# Nanobody mutants against a zinc-finger domain-containing protein

The target is the transcription factor zinc-finger domain-containing protein from Pseudoalteromonas phenolica, and the binder is a nanobody; residues are numbered sequentially along each chain.

Target sequence: MQCYQCNVKLEYDLTEIHTGYGCSECHGAWLPAKFLKAIGTVKEFDYMVFVGQVQSQVKESTELTCPSGCGQLHRHFFENSHFSYCHSCFGAWFKQGELKGFLHNFRDAKDIRVLDTADRINGLDILFDLLK

Starting nanobody, the first current lead: QVQLVESGGGLVQAGGSLRLSCAASGFTFPIDTEYWYRQAPGKEREWVAAIDVDNGRTEYADSVKGRFTISRDNAKNTVYLQMNSLKPEDTAVYYCYVLSDDNYWGQGTQVTVSA

The predicted pose of the binder on its target:
């Protein structure tokens, strides 16, 4: 995984079952599709509605390249938060500060019985520490 | 090779019903979520309905709630859209969209609702 804006290797936490990535230079975050889906285990985030709405939006081109090498990212929004999205692998790129803003839209999930994934996603602070 | 084949479109009078089908084949990875979208002439593509393959949870756009029903036959790997109380505003090309290891779009089926 590479940050094509900074031409540096993205950093990641090997202890996570759902791996997110961060750029140490620009402090952007790359969340693969499985990571995005897993947010719903710790937040009131509906991945099915998210995909449904994003795919209805106009694909506004960006200068950003998908960290997985798929091609151009497109600008999208959900719940008034903006991000860059790959229509090939379904990952999302968040500029510095955008991921915190995105997660602020959602209350914590009320049912914690999905704890294994929740413990790993509660480690979003670990990813943010890598992005400092 | 992955294939999505929509069928069941056609011309129907307002107040009528149609059932769309989308048969999926050639998937080597589990299907996660299936969607119906539609695009009317001169408009952006619009999300209509979604179904989670694992737990059967459904969601609908507000414009079709109570009139449209998405369902799935797991044995046939086929998703359906039952469209009741059709309105001229429902006239569009309807697309099946499948989320799996990648995204897959069907070719679309035309639905025309006459006044």
């Amino acid at each position: 995984m590479q940050c094509y804006q900074c031409n540096v290797k993205l950093e990641y936490d090997l202890t996570e079952i759902h791996t997110g990535y961060g750029c140490s230079e620009c402090h952007g975050a790359w969340l693969p599709a499985k990571f995005l889906k897993a947010i719903g285990t710790v937040k009131e985030f509906d991945y099915m509605v998210f995909v449904g709405q994003v795919q209805s939006q106009v694909k506004e081109s960006t200068e950003l390249t998908c960290p997985s090498g798929c091609g151009q990212l497109h600008r999208h929004f959900f719940e008034n938060s903006h991000f860059s999205y790959c229509h090939s692998c379904f990952g999302a790129w968040f500029k510095q500060g955008e991921l915190k803003g995105f997660l602020h839209n959602f209350r914590d999930a009320k049912d914690i019985r999905v704890l294994d994934t929740a413990d790993r996603i509660n480690g979003l602070d670990i990813l943010f520490d890598l992005l400092k | 090779q992955v294939q999505l084949v929509e069928s069941g479109g056609g011309l129907v009078q307002a107040g009528g019903s149609l059932r769309l089908s989308c048969a999926a084949s050639g998937f080597t990875f589990p299907i996660d979520t299936e969607y119906w979208y539609r695009q009317a002439p001169g408009k952006e593509r619009e999300w209509v309905a979604a179904i989670d393959v694992d737990n059967g949870r459904t969601e609908y756009a507000d414009s079709v709630k109570g009139r449209f029903t998405i369902s799935r036959d797991n044995a046939k790997n086929t998703v359906y859209l039952q469209m009741n109380s059709l309105k001229p505003e429902d006239t569009a090309v309807y697309y099946c969209y499948v989320l799996s290891d990648d995204n897959y779009w069907g070719q679309g089926t035309q639905v025309t609702v006459s006044a």

Structures and binding effects alike are computed from models, not measured, so every outcome below is a prediction.

## Glycine for Asp102 and glutamine for Asn103

The interface with the target after glycine in place of Asp102 and glutamine in place of Asn103 is plausibly less stable than the current lead's, which stays. Both residues sit in CDR3. Asp102 only grazes target Ser88 and Phe90, and glycine makes no lasting contact. Asn103 rests against target Phe90, whereas glutamine sits against target Cys89. The binder also shifts: Tyr35 in CDR1 loses its hydrogen bond to the backbone of target Met48 and its packing there. That loss may explain the decline, but the two mutations cannot be separated.

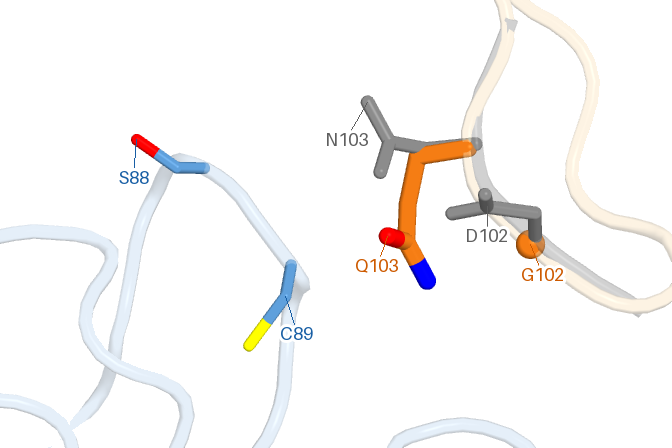
Glutamine in place of Asn103 and glycine in place of Asp102, near target Ser88 and Cys89; old side chains are gray, new ones orange and target residues blue. These views use one predicted model apiece and draw its polar contacts as dashes; the text goes by what most predictions agree on, which may be fewer bonds.

## Isoleucine for Leu99 and glutamate for Asp102

Predicted affinity annotation (isoleucine in place of Leu99, glutamate in place of Asp102): decline from the current lead, which is kept. Leu99, in CDR3, packs against target Tyr47 and Phe90. Isoleucine merely brushes Tyr47, and Glu102 finds no steady partner. The likely cost is lost nonpolar contact at position 99, since isoleucine is branched closer to the backbone and may not reach as well. Glutamate's share is unknown.

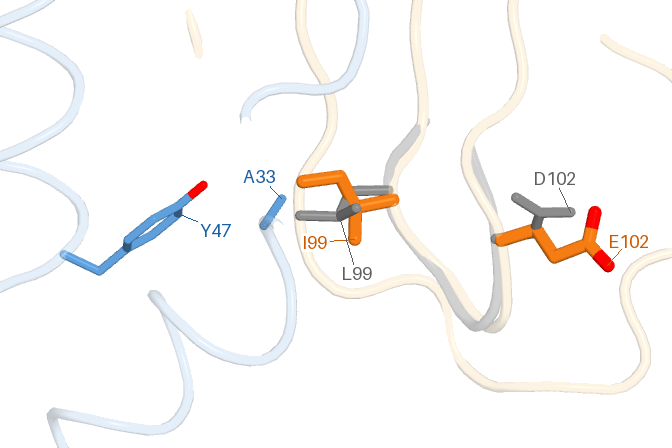
Isoleucine in place of Leu99 and glutamate in place of Asp102, with target Ala33 and Tyr47.

## Phenylalanine for Leu99

The mutant with phenylalanine in place of Leu99 should bind the target far less tightly than the current lead, by prediction, and is dropped. Leu99 packs on target Tyr47 and Phe90. For the phenylalanine mutant the model offers no placement that can be trusted, so its contacts cannot be described. Phenylalanine is nonpolar too, so size is the plainer suspect: the rigid ring may be too bulky for the space leucine fills.

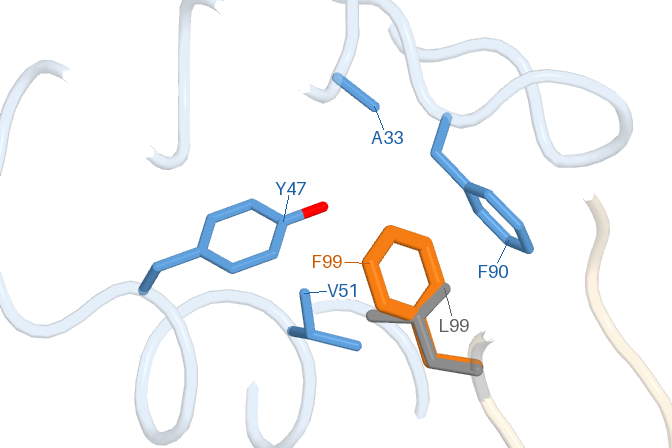
Phenylalanine in place of Leu99, with target Ala33, Tyr47, Val51 and Phe90.

## Serine for Asn103

Note: serine in place of Asn103 is expected to leave the complex with the target about unchanged, and the current lead stays. Asn103 packs on target Phe90 from CDR3, and the smaller serine still does. Both side chains are short, polar and uncharged, which probably explains why the exchange costs so little.

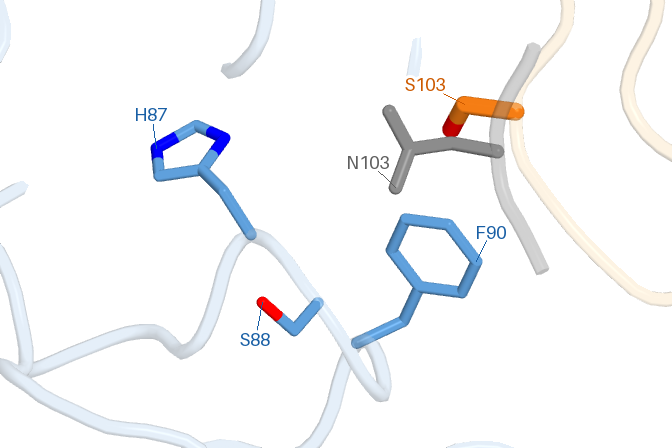
Serine in place of Asn103, with target His87, Ser88 and Phe90.

## Valine for Ile51

Predicted annotation for valine in place of Ile51: roughly affinity-neutral, so the current lead is retained. Ile51 lies in CDR2 and only skims target Met48; valine, one carbon shorter and equally nonpolar, does the same. The model also drops the hydrogen bond from Tyr97 to target Gln55 and the packing of Leu99 on target Phe90. Why those losses carry no visible penalty is not clear from the contacts.

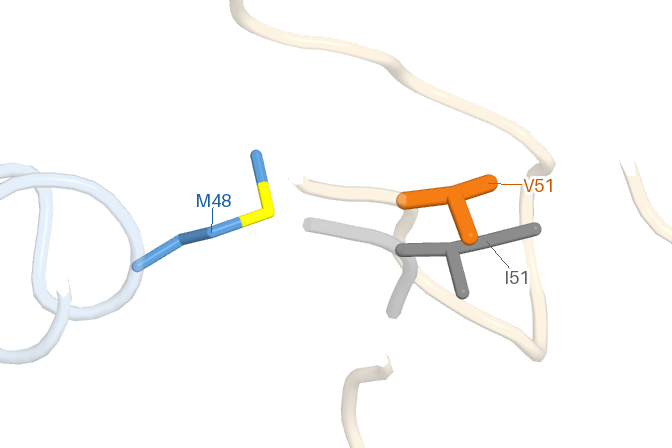
Valine in place of Ile51, beside target Met48.

## Histidine for Glu59

Histidine in place of Glu59 leaves the predicted hold of the binder on the target far looser than in the current lead, which stands. Glu59, in CDR2, packs on target Met48 and Val49 but also sits close to target Asp46, another acid. Removing that like charge might look helpful, yet the prediction goes the other way. The mutant's pose is too uncertain to read, so the contacts do not explain the result.

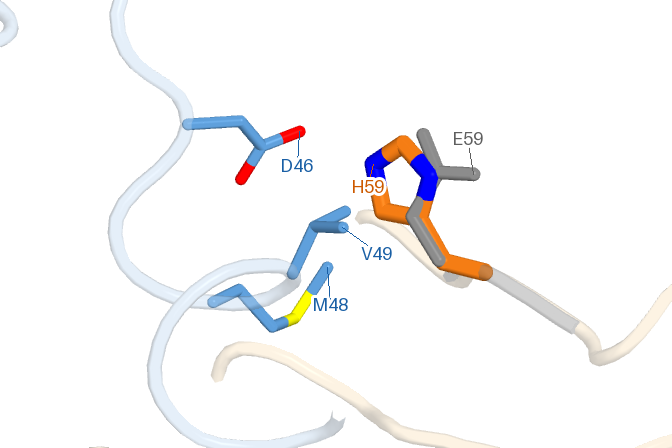
Histidine in place of Glu59, with target Asp46, Met48 and Val49.

## Arginine for Tyr97 and leucine for Asn103

The interface with the target after arginine in place of Tyr97 and leucine in place of Asn103 is plausibly far less stable, and the current lead remains. In CDR3, Tyr97 hydrogen-bonds to target Gln55 and packs on it, while Asn103 packs on target Phe90. No dependable pose replaces these contacts. Arginine brings a positive charge and leucine removes a polar group; either change may be harmful, and this mutant cannot say which.

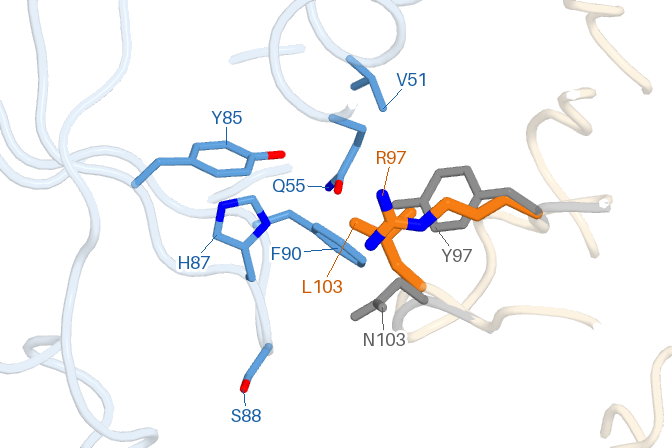
Arginine in place of Tyr97 and leucine in place of Asn103, with target Val51, Gln55, Tyr85, His87, Ser88 and Phe90.

## Histidine for Tyr35 and phenylalanine for Asp52

Predicted affinity annotation (histidine in place of Tyr35, phenylalanine in place of Asp52): a large decline from the current lead, which is unchanged. Tyr35, in CDR1, hydrogen-bonds to the backbone of target Met48 and packs on target Met48, Val51 and Gly52. Asp52, in CDR2, only touches the edge of Met48. The mutant's arrangement is unresolved. Losing tyrosine's large ring is a reasonable suspect, though phenylalanine at position 52 may share the blame.

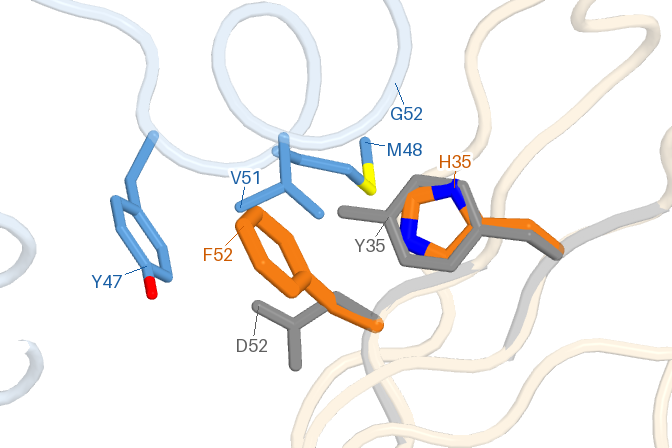
Histidine in place of Tyr35 and phenylalanine in place of Asp52, with target Tyr47, Met48, Val51 and Gly52.

## Isoleucine for Tyr35

The mutant with isoleucine in place of Tyr35 should bind the target less tightly than the current lead, according to the model, and is not carried forward. Here the change stands alone. Tyrosine's hydrogen bond to the backbone of target Met48 disappears, and isoleucine makes only slight contact with target Val51. The binder shifts, and although Glu44 gains a salt bridge with target Lys59, this does not seem to compensate. Isoleucine has neither a ring nor a hydroxyl, which probably accounts for the loss.

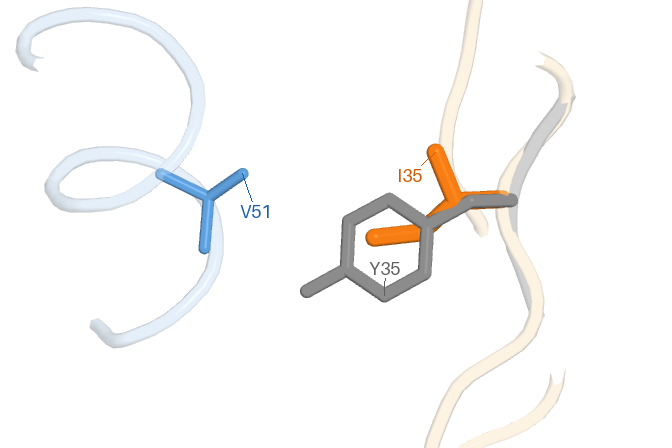
Isoleucine in place of Tyr35, with target Val51.

## Leucine for Thr33

Note: leucine in place of Thr33 is expected to strengthen the complex with the target, and this mutant becomes the current lead. Thr33, in CDR1, packs on target Met48; leucine packs on target Tyr47 instead. The binder settles differently. Asp32 exchanges its salt bridge with target Lys37 for one with target Lys34, Tyr35 leaves Met48 and packs on target Phe90, and framework Tyr37 hydrogen-bonds to target Gln55. Leucine's larger nonpolar surface probably suits this helical patch better than threonine's.

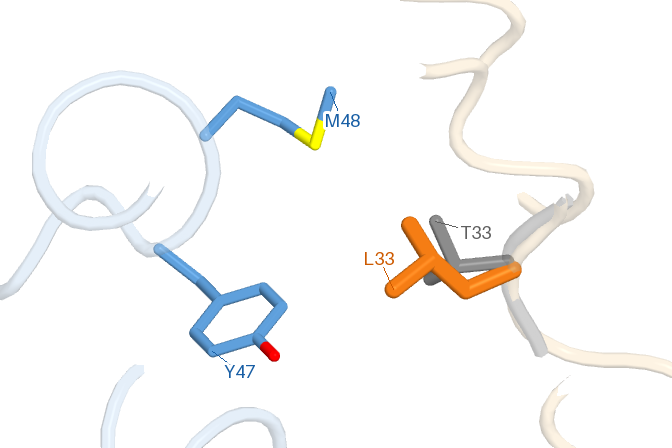
Leucine in place of Thr33, with target Tyr47 and Met48.

## Glycine for Asp102 and histidine for Asn103

Predicted annotation for glycine in place of Asp102 with histidine in place of Asn103: about affinity-neutral against the current lead, which keeps its place. In the new pose Asp102 has no steady target contact, and neither does glycine. Asn103 packs on target Cys89, as does histidine. With contacts so alike, a small effect is plausible, although two opposing effects could also cancel.

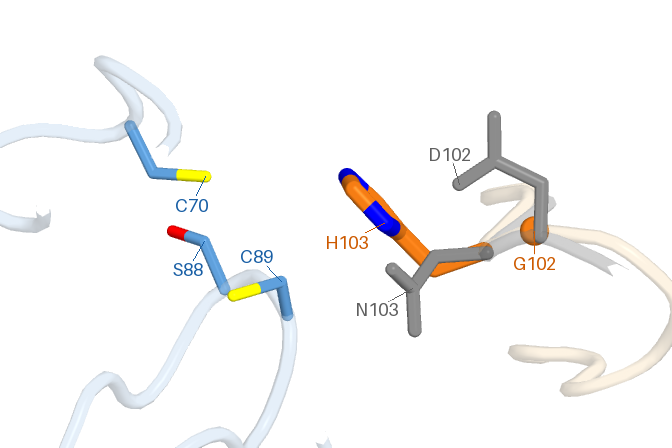
Histidine in place of Asn103 and glycine in place of Asp102, with target Cys70, Ser88 and Cys89.

## Glutamate for Asn103

Glutamate in place of Asn103 leaves the predicted hold of the binder on the target looser than in the current lead, which stays. Glutamate leaves target Cys89, hydrogen-bonds to target Gln55 and packs on target Phe90. The binder moves with it: Asp32 returns to target Lys37, and Tyr35 gives up Phe90 for the backbone of target Met48. The added hydrogen bond evidently does not pay for the change, perhaps because glutamate is longer and charged where asparagine is compact and neutral.

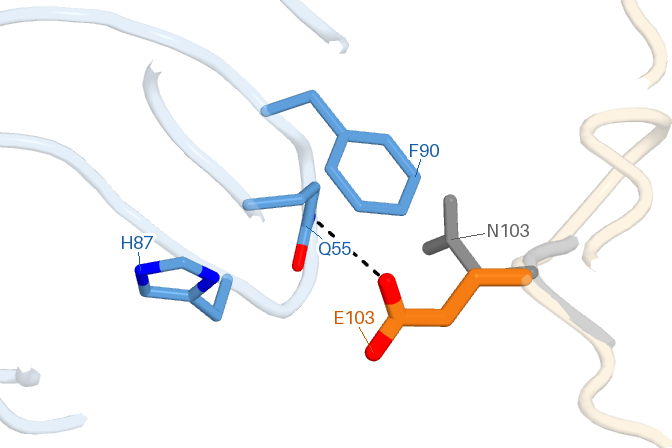
Glutamate in place of Asn103, with target Gln55, His87 and Phe90.

## Glutamate for Leu33

The interface with the target after glutamate in place of Leu33 is plausibly far less stable, so Leu33 is retained in the current lead. Leucine packs on target Tyr47. Glutamate still does, and adds a salt bridge with target Lys37. Yet Tyr35 and Trp47 lose their packing on target Val51, and Asp52 loses its packing on target Met48. The likely lesson is that a charge is a poor substitute for nonpolar surface here, even with a lysine in reach.

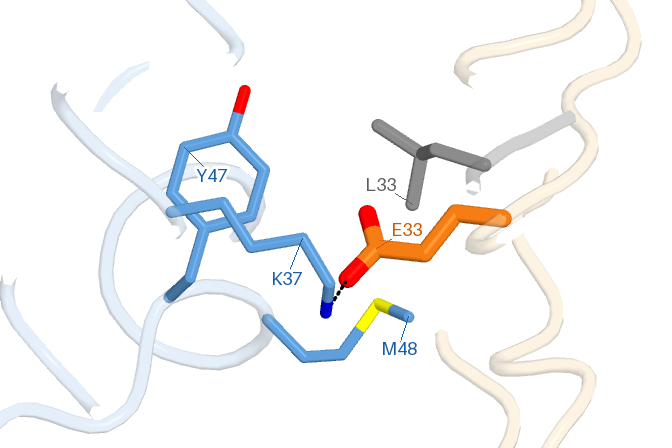
Glutamate in place of Leu33, with target Lys37, Tyr47 and Met48.

## Leucine for Asp52 and glutamine for Glu59

Predicted affinity annotation (leucine in place of Asp52, glutamine in place of Glu59): no clear departure from the current lead, which is kept. Asp52 forms a salt bridge with target Lys37 and packs on target Met48; leucine loses the charge pairing but packs on both. Glutamine keeps the packing of Glu59 on Met48 and adds target Gly52. Preserved packing may offset the lost salt bridge, though the separate effects are hidden.

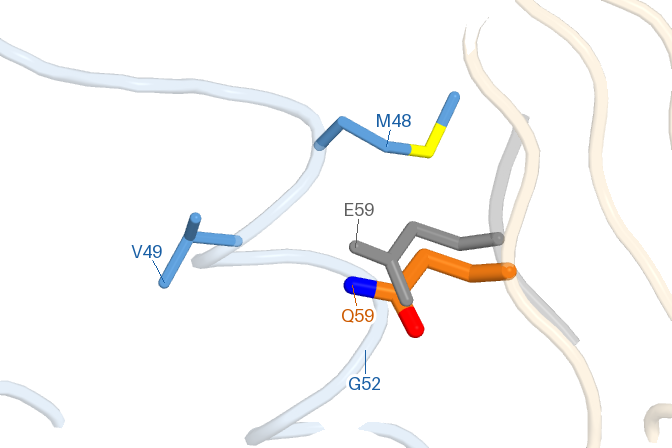
Glutamine in place of Glu59, with target Met48, Val49 and Gly52.

## Methionine for Leu99 and glycine for Asp102

The mutant with methionine in place of Leu99 and glycine in place of Asp102 should bind the target more tightly than the current lead, by prediction, and takes over as lead. Leu99 packs on target Ala33 in this pose; methionine covers Ala33 and also target Lys34. Position 102 touches nothing steadily before or after. Trp105 loses a hydrogen bond to the backbone of target Ser88. Methionine's longer, flexible chain may help, but glycine's part is not isolated.

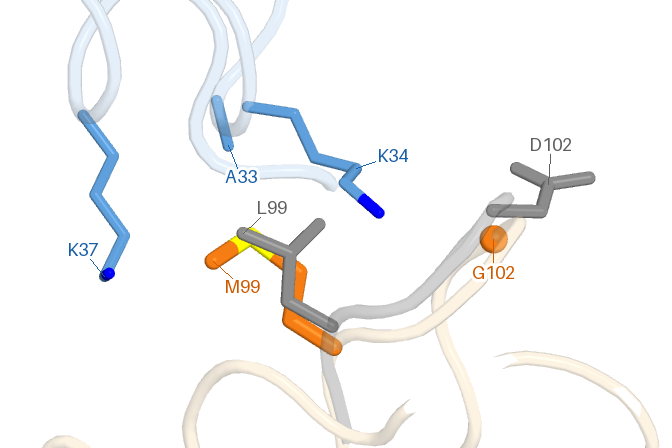
Methionine in place of Leu99 and glycine in place of Asp102, with target Ala33, Lys34 and Lys37.

## Isoleucine for Tyr97 and glutamine for Met99

Note: isoleucine in place of Tyr97 with glutamine in place of Met99 is expected to strengthen the complex with the target, and both mutations enter the current lead. Isoleucine packs on target Phe90, as tyrosine does. Glutamine keeps target Ala33, gives up target Lys34 and hydrogen-bonds to target Tyr47. Leu33 now also packs on target Lys37 and Met48, while Asp52 loses its salt bridge with Lys37. Glutamine's polar end may be an advantage beside Tyr47, but the pair is tested only together.

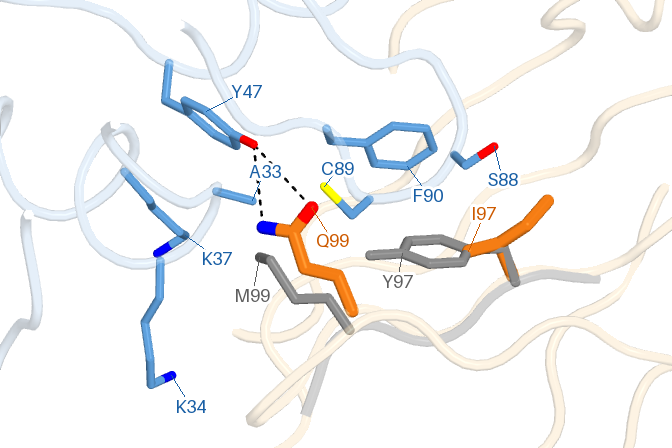
Glutamine in place of Met99 and isoleucine in place of Tyr97, with target Ala33, Lys34, Lys37, Tyr47, Ser88, Cys89 and Phe90.

## Glutamate for Asp32 and phenylalanine for Arg57

Predicted annotation for glutamate in place of Asp32 with phenylalanine in place of Arg57: strongly affinity-reducing, and the current lead stands. Asp32 forms a salt bridge with target Lys34 and packs on target Lys37; Arg57, in CDR2, forms one with target Asp46 and packs on target Met48. The mutant has no reliable pose. Phenylalanine cannot pair with Asp46, a probable cost, while the effect of lengthening the acid at position 32 is unresolved.

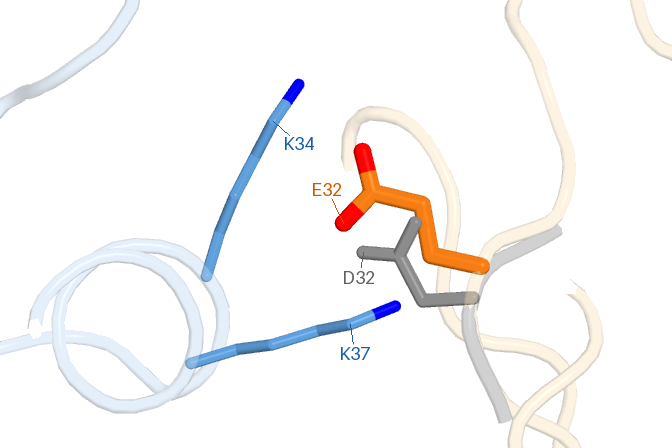
Glutamate in place of Asp32, with target Lys34 and Lys37.

## Leucine for Tyr35 and aspartate for Asn103

Leucine in place of Tyr35 with aspartate in place of Asn103 leaves the predicted hold of the binder on the target far looser than in the current lead, which is kept. Tyr35 packs on target Phe90. Asn103 packs on target Cys89 and Phe90 and hydrogen-bonds to the backbone of target Ser88 and Cys89. The mutant's contacts cannot be read with confidence. Losing the aromatic ring and adding a negative charge are both plausible causes.

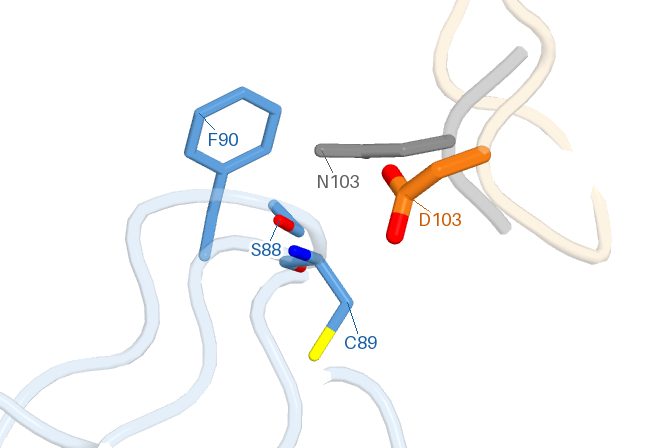
Aspartate in place of Asn103, with target Ser88, Cys89 and Phe90.

## The overall best design

The best design carries leucine in place of Thr33, isoleucine in place of Tyr97, glutamine in place of Leu99 and glycine in place of Asp102. It is predicted to bind far better than the starting nanobody, with moderate confidence in the modelled interface.

Final sequence: QVQLVESGGGLVQAGGSLRLSCAASGFTFPIDLEYWYRQAPGKEREWVAAIDVDNGRTEYADSVKGRFTISRDNAKNTVYLQMNSLKPEDTAVYYCIVQSDGNYWGQGTQVTVSA

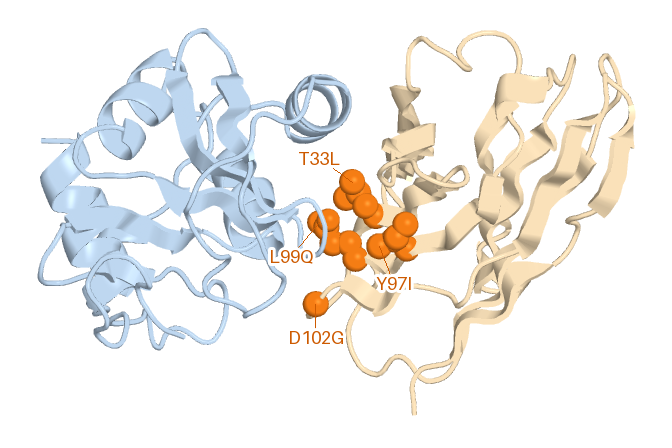
The whole final complex, with the target pale blue, the binder pale orange and the side chains that differ from the start shown as orange spheres.

## What this target wants from a binder

The predictions favor a nonpolar CDR1 side chain at position 33, set against target Lys37, Tyr47 and Met48. Leucine improves on threonine, and glutamate fails badly despite its salt bridge. Beside it, tyrosine at position 35 is best kept: isoleucine alone weakens the predicted complex, and histidine and leucine appear only in poor pairs.

Charge seems useful at the rim, where Asp32 meets target Lys34 and Arg57 meets target Asp46. Their one test changes both, so neither is proven essential. At position 59, histidine is disfavored, while glutamine is tolerated alongside leucine at position 52.

In CDR3, position 99 favors a flexible, unbranched side chain, with methionine and then glutamine appearing in improved pairs; phenylalanine is strongly disfavored. Isoleucine at position 97 suits target Phe90 within its pair. Position 103 favors a compact, neutral, polar residue: asparagine and serine fare alike, and glutamate is worse. Glycine at position 102 is compatible with the best design, though its own effect is never isolated.

The broader advice is to cover target Tyr47, Met48 and Phe90 with well-fitted nonpolar or aromatic surface, to keep charges where an opposite charge waits at the rim, and not to expect one new salt bridge or hydrogen bond to repay lost packing.